# Mutational analysis of an antibody Fv against a Dehalobacter protein

The starting design is an antibody Fv placed against a largely helical surface of a putative Se/S carrier protein-like domain-containing protein from Dehalobacter. Every structure and every effect on binding described here is computed, not measured.

Target: MTSSENVALVFSSVHQTLEAEDLLNSGSWPFVLIPVPPSINQGCGLAIQIACSDQQGVEAYLEQYDILPLKAVRMD

Starting design: VH: EVQLQQSGVELVRAGSSVKMSCKASGYTFTDHRMNWVKQRPGQGLEWIGYNDPGTGETAYNEKFKGKTTLTVDKSSSTAYMQLRSLTSEDSAVYFCARRDKVEKVLLMAYWGQGTTLTVSS VL: DIQMTQIPSSLSASLGDRVSISCRASQDIFKLLNWYQQKPDGTIKLLIYFANKLLSGVPSRFSGSGSGTDYSLTISNLEQEDIATYFCQQFLSTPYTFGGGTKLEIK

The predicted pose of the binder on its target:
């Protein structure tokens, strides 16, 4: 397997991470709340893990609520 | 109240260029992207692009890249669209539409009345 | 670019009828789809966002449904003011493409 099946969305604050979690729940998106990957020194210590196949849709959905992650990190 | 007032009917010759305006009121102009949409008779709506007056960012539908230039004047709260090298294919109604927070969602809910452009040979 | 195919291009119906308009995307758009109404005077209004969420102030006889690539707008109990052209638009990615439109006429 040469590519990750999951991606972690990293946000600037706990507040924004929890807002994103609430929005993903209301949109019935599958996700898991995880600790920020060890290679990342940004954000609030929490990240949202989603399937790579959902990344485009999740990012576009959150953008409609004016919520943009700092970065999306492929999980290996 | 949010209002988008577009400039009036334009009749121009093929080969020339035109610059139309969309004056915004009732909100903070720099907080929201201004979208532009083309409607030819019988061909529906085409998204042209947007300008973000707060960041200066622009995005263009590739079909309209090279044909259009989207700019803003923050001091007058006015968005502009310039069309160059006009042909009859450019004859259409052009709308500005603001993406704004409605029910907590950024939606293209506020539309100008449209500017009718007629290109004559 | 994501292509949006809207069917039918026009339709004629009677007051009180129920009609449905189809919108198909060339790929999964994850319900990131809006419906607009353009009145004969040219004014454009947003009706439905996220495929099935009715904007406040829009009559409840309008409803949206669908997922994946297939979406529809349903109008029940047609009224005279429903004479308009209806458009879908995807919001997954730029360019934010529209369907070709459906012109509704009432006999």
């Amino acid at each position: 397997m040469t590519s990750s099946e999951n991606v972690a969305l990293v946000f600037s604050s706990v507040h924004q991470t929890l807002e994103a979690e609430d929005l993903l729940n209301s949109g019935s998106w599958p996700f898991v709340l995880i600790p920020v990957p060890p290679s990342i020194n940004q954000g609030c210590g929490l990240a949202i893990q989603i399937a790579c196949s959902d990344q485009q849709g999740v990012e576009a959905y959150l953008e409609q609520y004016d919520i943009l992650p700092l970065k999306a990190v492929r999980m290996d | 109240e949010v209002q988008l007032q577009q400039s009036g009917v334009e009749l121009v010759r093929a080969g020339s260029s035109v610059k139309m305006s969309c004056k915004a009121s009732g909100y903070t102009f720099t907080d929201h992207r201004m979208n532009w949409v083309k409607q030819r008779p019988g061909q529906g709506l085409e998204w042209i692009g947007y300008n973000d007056p707060g960041t200066g960012e622009t995005a263009y539908n590739e079909k309209f890249k090279g044909k259009t230039t989207l700019t803003v004047d923050k001091s007058s709260s006015t968005a502009y669209m310039q069309l160059r090298s006009l042909t009859s294919e450019d004859s259409a109604v052009y709308f500005c539409a603001r993406r704004d927070k409605v029910e907590k969602v950024l939606l293209m809910a506020y539309w100008g009345q449209g500017t009718t452009l007629t290109v004559s040979s | 670019d994501i292509q949006m195919t809207q069917i039918p291009s026009s339709l004629s119906a009677s007051l009180g009828d129920r009609v449905s308009i189809s919108c198909r995307a060339s790929q999964d758009i994850f319900k990131l789809l809006n419906w607009y109404q353009q009145k004969p005077d040219g004014t454009i209004k947003l009706l439905i966002y996220f495929a099935n969420k009715l904007l406040s102030g829009v009559p409840s006889r309008f409803s949206g449904s669908g997922s994946g690539t297939d979406y529809s707008l349903t109008i029940s109990n047609l009224e005279q003011e429903d004479i308009a052209t209806y458009f879908c638009q995807q919001f997954l990615s730029t360019p934010y493409t529209f369907g070709g439109g459906t012109k509704l006429e009432i006999k």

Numbering is sequential along each chain, and residues without a chain label belong to the target. Heavy-chain Arg33 and Arg99 form salt bridges with Glu63. In CDR-H3, heavy-chain Val105 rests against Gln64 and Tyr65, while heavy-chain Leu106 contacts Gln64 and Asp66 and shares a backbone hydrogen bond with Gln64. The light chain supplies nonpolar contacts: its Phe30 meets Trp29 and Gly57, its Leu32 meets Ala60 and Tyr61, its Phe50 meets Tyr61, Gln64 and Tyr65, and its Leu92 meets Gln56.

Each variant is built from, and compared with, the working design, meaning the best so far. Mutations are dropped unless stated otherwise.

## Light-chain F50A

After F50A, the Fv is predicted to hold the target far more loosely than the working design does. The CDR-L2 phenylalanine lies against Tyr61, Gln64 and Tyr65, a surface that alanine is too small to cover. The variant finds no reliable placement, suggesting that this ring is an anchor.

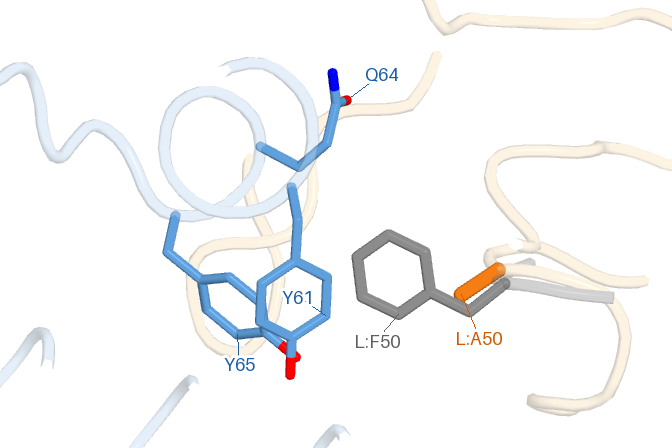
Light-chain F50A laid onto the earlier pose beside Tyr61, Gln64 and Tyr65, with the old side chain gray, the new one orange and target residues blue. These views use one predicted model apiece and draw its polar contacts as dashes; the discussion ignores those that don't recur across predictions.

## Heavy-chain R99E

R99E severely undermines the modelled interaction. It replaces a CDR-H3 salt-bridge partner of Glu63 with a like charge. Repulsion plausibly explains why the complex no longer has a well-defined arrangement.

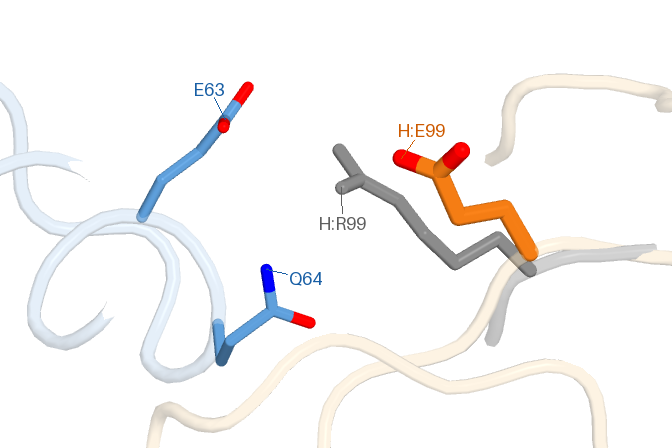
Heavy-chain R99E laid onto the earlier pose, with Glu63 and Gln64.

## Light-chain Q27N + Y96D

The Q27N + Y96D variant's predicted affinity falls sharply. Light-chain Gln27 only grazes Gln56, as light-chain Tyr96 does Glu63, yet the pose becomes uncertain. A new carboxylate near Glu63 may be responsible, but the mutations are not tested separately.

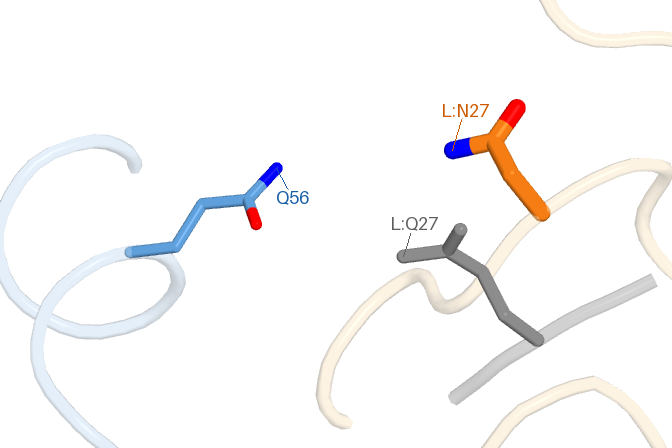
Light-chain Q27N, with Gln56.

## Heavy-chain L106Q + light-chain L92F

The effect of L106Q + L92F is to reduce predicted binding. The glutamine keeps the backbone bond and packing with Gln64 and trades nonpolar contact with Asp66 for a hydrogen bond. The phenylalanine reaches Ala60 as well as Gln56, while heavy-chain Val105 loses Gln64. These changes neither clearly explain the decline nor assign it to one mutation.

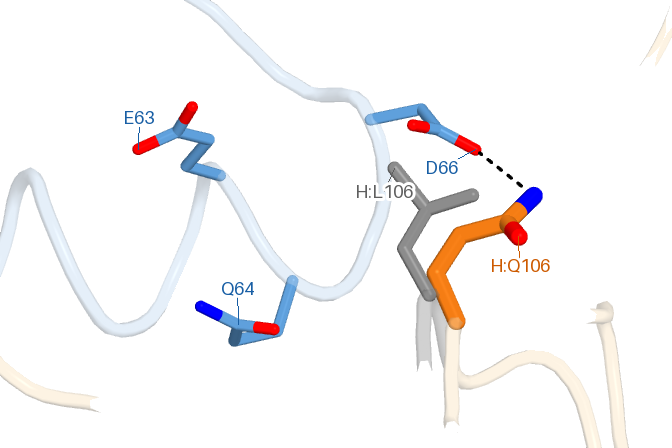
Heavy-chain L106Q, with Glu63, Gln64 and Asp66.

## Heavy-chain K101T + light-chain S93G

With K101T + S93G, the expected grip on the target is much weaker. Heavy-chain Lys101 and light-chain Ser93 make only marginal contact with Asp66 and Gln56, respectively, but the variant cannot be placed with confidence. Losing a positive charge near Asp66 could contribute, as could a more flexible CDR-L3.

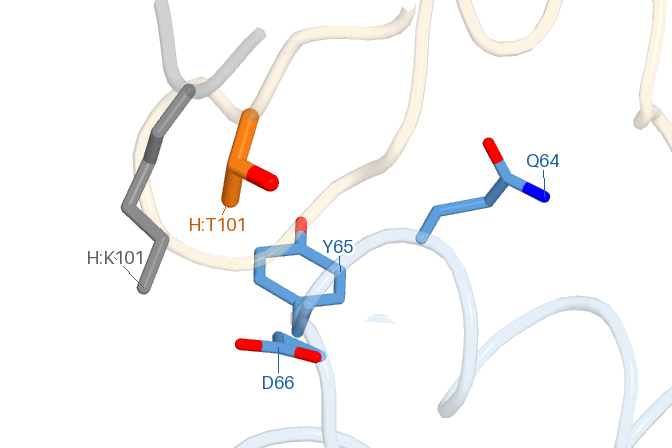
Heavy-chain K101T laid onto the earlier pose, with Gln64, Tyr65 and Asp66.

## Heavy-chain L106R

L106R reinforces the predicted interaction. Arginine preserves the backbone bond and packing with Gln64 and forms a salt bridge with Asp66, where leucine offered only nonpolar contact. Light-chain Phe91 gains contact with Gln64 as heavy-chain Val105 loses it. Charge pairing is a likely source of the gain, and L106R is carried forward.

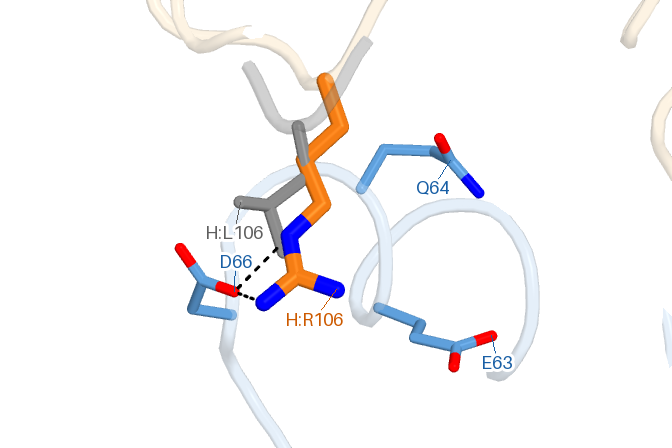
Heavy-chain L106R, with Glu63, Gln64 and Asp66.

## Light-chain T94L

The T94L variant's computed affinity is essentially maintained. Neither residue makes steady contact with the target from this CDR-L3 position. Heavy-chain Arg106 gains packing against Asp66, without evident benefit.

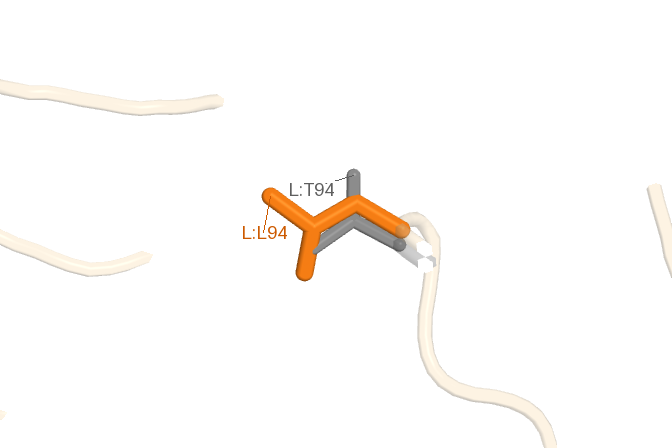
Light-chain T94L, with no target residue close enough to draw.

## Light-chain L92N

What L92N does is greatly reduce predicted binding. Leucine sits against Gln56, whereas the asparagine variant has no dependable pose. Although the target residue is polar, the contact probably relies on nonpolar surface that a short amide cannot supply.

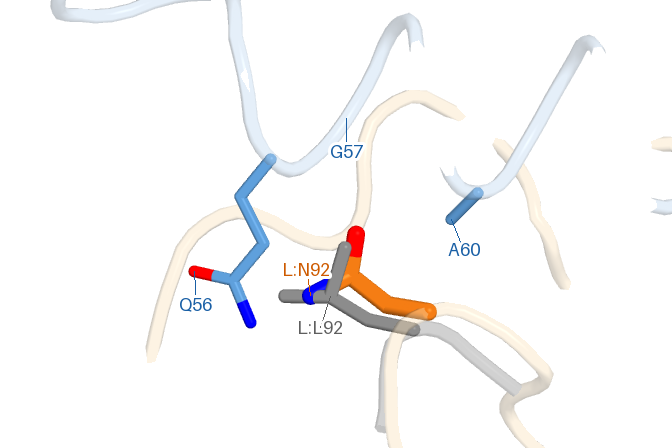
Light-chain L92N, with Gln56, Gly57 and Ala60.

## Heavy-chain H32S + K104G

After H32S + K104G, the Fv is predicted to hold the target more tightly. Heavy-chain position 32 has no steady target contact with either residue, and position 104 only brushes Gln64 and Tyr65 before and after. The contacts do not explain the gain, though glycine may let CDR-H3 settle more comfortably. Both mutations join the working design.

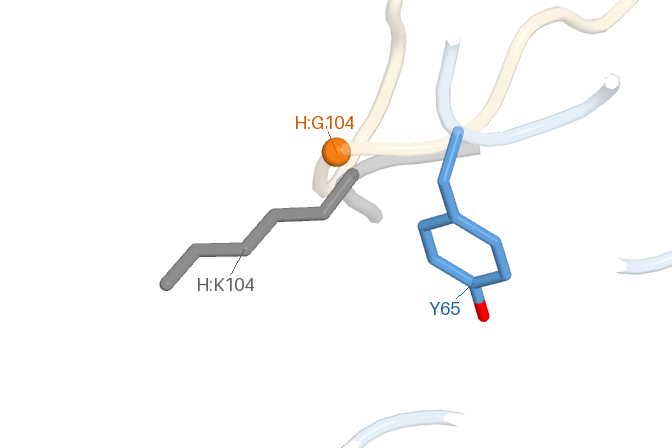
Heavy-chain K104G, with Tyr65.

## Light-chain F30I + F50W

F30I + F50W strongly undermines the computed interaction. Light-chain Phe30 lies against Trp29, Asp54 and Gly57, and light-chain Phe50 against Tyr61, Gln64 and Tyr65. With one ring removed and the other enlarged, no convincing pose emerges. Either change could spoil the fit.

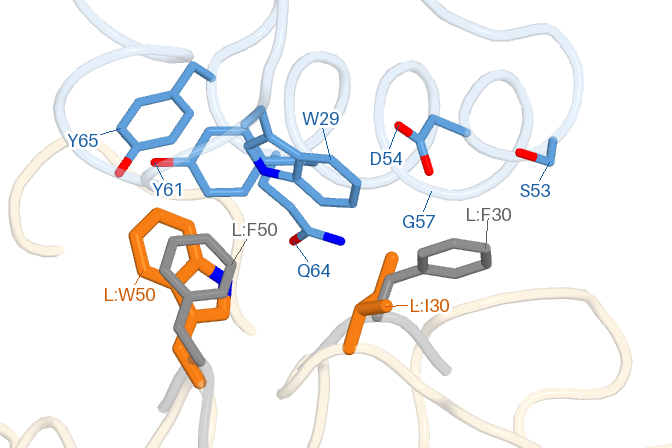
Light-chain F30I + F50W, with Trp29, Ser53, Asp54, Gly57, Tyr61, Gln64 and Tyr65.

## Heavy-chain R106L + light-chain N52T

The R106L + N52T variant's predicted affinity is about unchanged. Leucine keeps the backbone bond to Gln64 and contacts Gln64 and Asp66, while light-chain position 52 still has no steady target contact. The arginine's salt bridge to Asp66 disappears, as does one that heavy-chain Lys101 makes in the working design. Arginine's earlier advantage may therefore depend on its surroundings, or N52T may offset its loss.

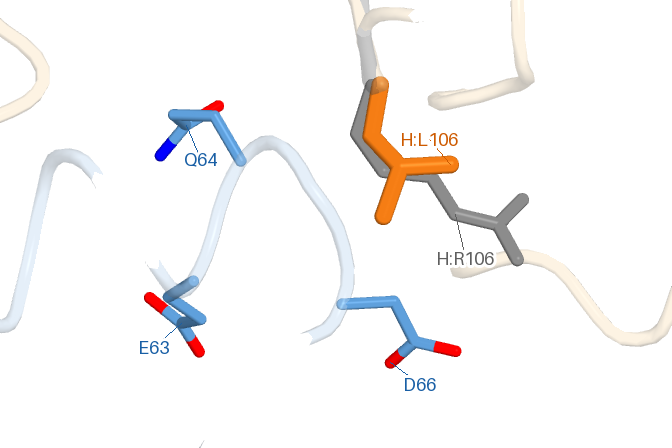
Heavy-chain R106L, with Glu63, Gln64 and Asp66.

## Light-chain F91T

The effect of F91T is to boost predicted binding. Both residues only skim Ala60 and Gln64, so the benefit appears indirect. Light-chain Phe50 shifts from Gln64 and Tyr65 to Gly27 and Trp29 while keeping Tyr61, and heavy-chain Arg99 recovers its salt bridge with Glu63, which had lapsed. Removing a bulky CDR-L3 ring may allow this reseating. F91T is carried forward.

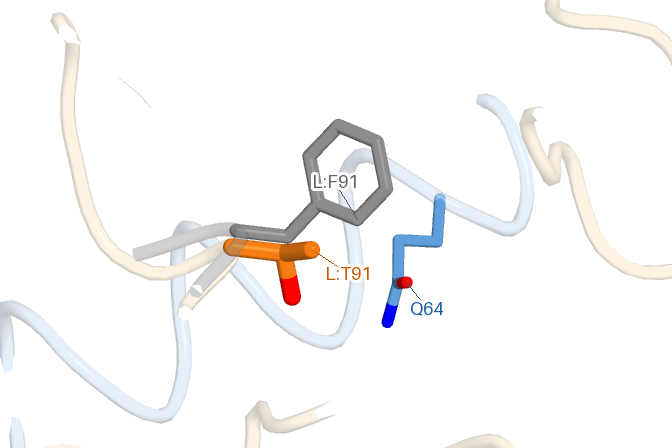
Light-chain F91T, with Gln64.

## Light-chain Y49P + L92Y

After Y49P + L92Y, the modelled hold on the target is far looser. Light-chain Tyr49, a framework residue, lightly touches Tyr65, and light-chain Leu92 rests on Gln56. The variant's placement is unresolved. Proline could distort the strand leading into CDR-L2, or tyrosine could crowd the CDR-L3 contact.

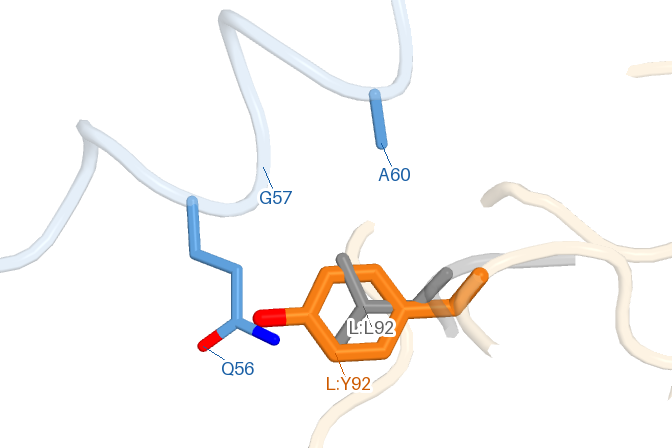
Light-chain L92Y, with Gln56, Gly57 and Ala60.

## Light-chain Y49F

Y49F leaves the predicted interaction largely undisturbed. The ring still grazes Tyr65, so the hydroxyl seems dispensable. Light-chain Phe30 loses contact with Asp54 at no apparent cost.

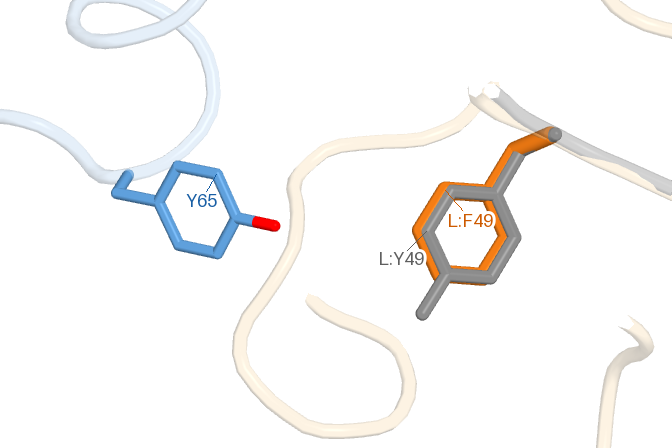
Light-chain Y49F, with Tyr65.

## Light-chain L32F

The L32F variant's expected affinity drops steeply. This CDR-L1 leucine fits against Gly57, Ala60 and Tyr61, where small target residues let the helix approach closely. A rigid ring is probably too large for that space, and no trustworthy pose remains.

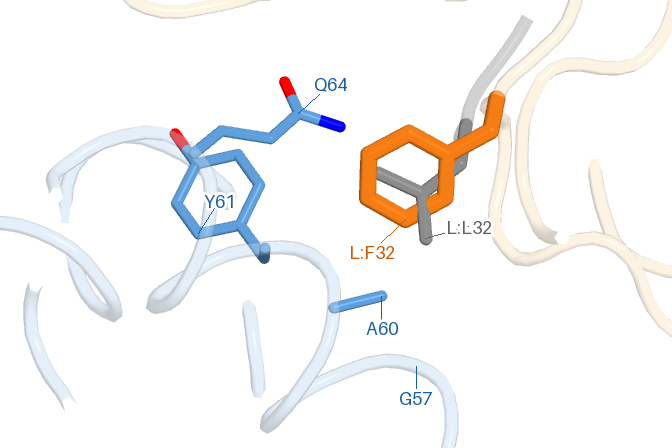
Light-chain L32F, with Gly57, Ala60, Tyr61 and Gln64.

## Heavy-chain V105W + light-chain K53Y

What V105W + K53Y does is cut predicted binding substantially. Tryptophan keeps valine's contacts with Gln64 and Tyr65, reaches Tyr61 and hydrogen-bonds to Tyr65. The tyrosine, however, loses the lysine's hydrogen bond to the Ser26 backbone and scarcely meets that residue. Either the lost bond or strain from the added bulk may outweigh the new contacts.

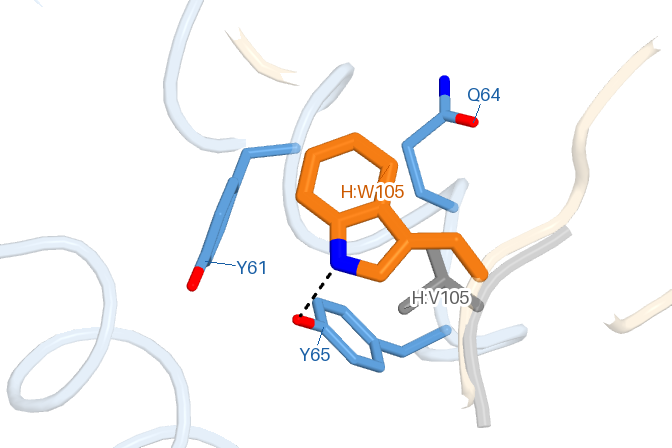
Heavy-chain V105W, with Tyr61, Gln64 and Tyr65.

## Heavy-chain R106K

After R106K, the Fv is predicted to hold the target about as tightly as the working design does. Lysine reproduces arginine's backbone bond, packing and Asp66 salt bridge, although light-chain Leu32 loses Ala60. Either long, positively charged side chain appears to suit the site.

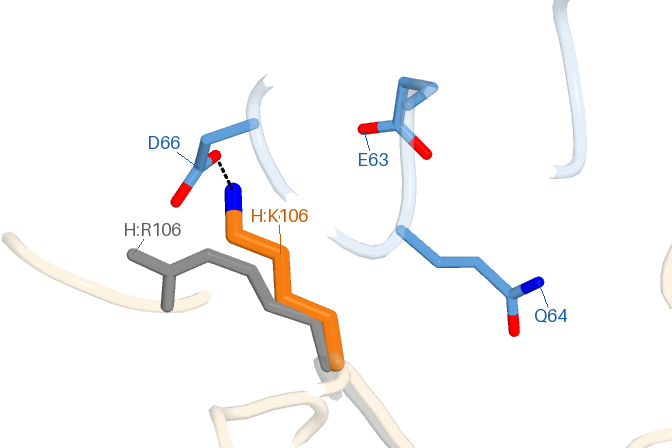
Heavy-chain R106K, with Glu63, Gln64 and Asp66.

## The final design and the target's preferences

The best design carries heavy-chain H32S + K104G + L106R and light-chain F91T. It is predicted to bind far better than the starting design, with a confidently modelled interface.

Final design: VH: EVQLQQSGVELVRAGSSVKMSCKASGYTFTDSRMNWVKQRPGQGLEWIGYNDPGTGETAYNEKFKGKTTLTVDKSSSTAYMQLRSLTSEDSAVYFCARRDKVEGVRLMAYWGQGTTLTVSS VL: DIQMTQIPSSLSASLGDRVSISCRASQDIFKLLNWYQQKPDGTIKLLIYFANKLLSGVPSRFSGSGSGTDYSLTISNLEQEDIATYFCQQTLSTPYTFGGGTKLEIK

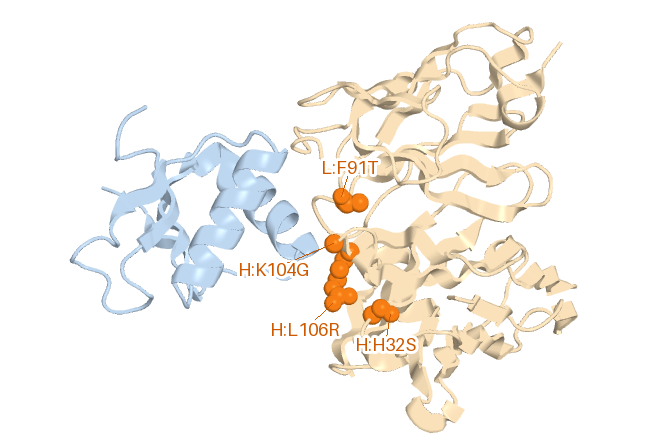
The final complex, with the target pale blue, the Fv pale orange and side chains that differ from the start as orange spheres.

The predictions favor positive charge facing the target's acidic residues: heavy-chain Arg33 and Arg99 at Glu63, and heavy-chain Lys101 and Arg106 at Asp66. Heavy-chain position 106 also accepts lysine, and leucine in one combination, and its backbone bond to Gln64 persists with each. Beside it, heavy-chain Val105 covers Gln64 and Tyr65.

On the light chain, they favor closely sized nonpolar residues: Phe30 over Trp29, Ser53, Asp54 and Gly57; Leu32 against Gly57, Ala60 and Tyr61; Phe50 against Gly27, Trp29 and Tyr61; and Leu92 on Gln56. Light-chain Lys53 adds a hydrogen bond to the Ser26 backbone. At the margins, smaller residues are favored at light-chain position 91 and, tested only together, heavy-chain positions 32 and 104.

The predictions argue against negative charge near Glu63 and, in the light chain, against truncating Phe50, enlarging Leu32 or putting a short polar residue in place of Leu92. Added contacts alone do not ensure better predicted binding.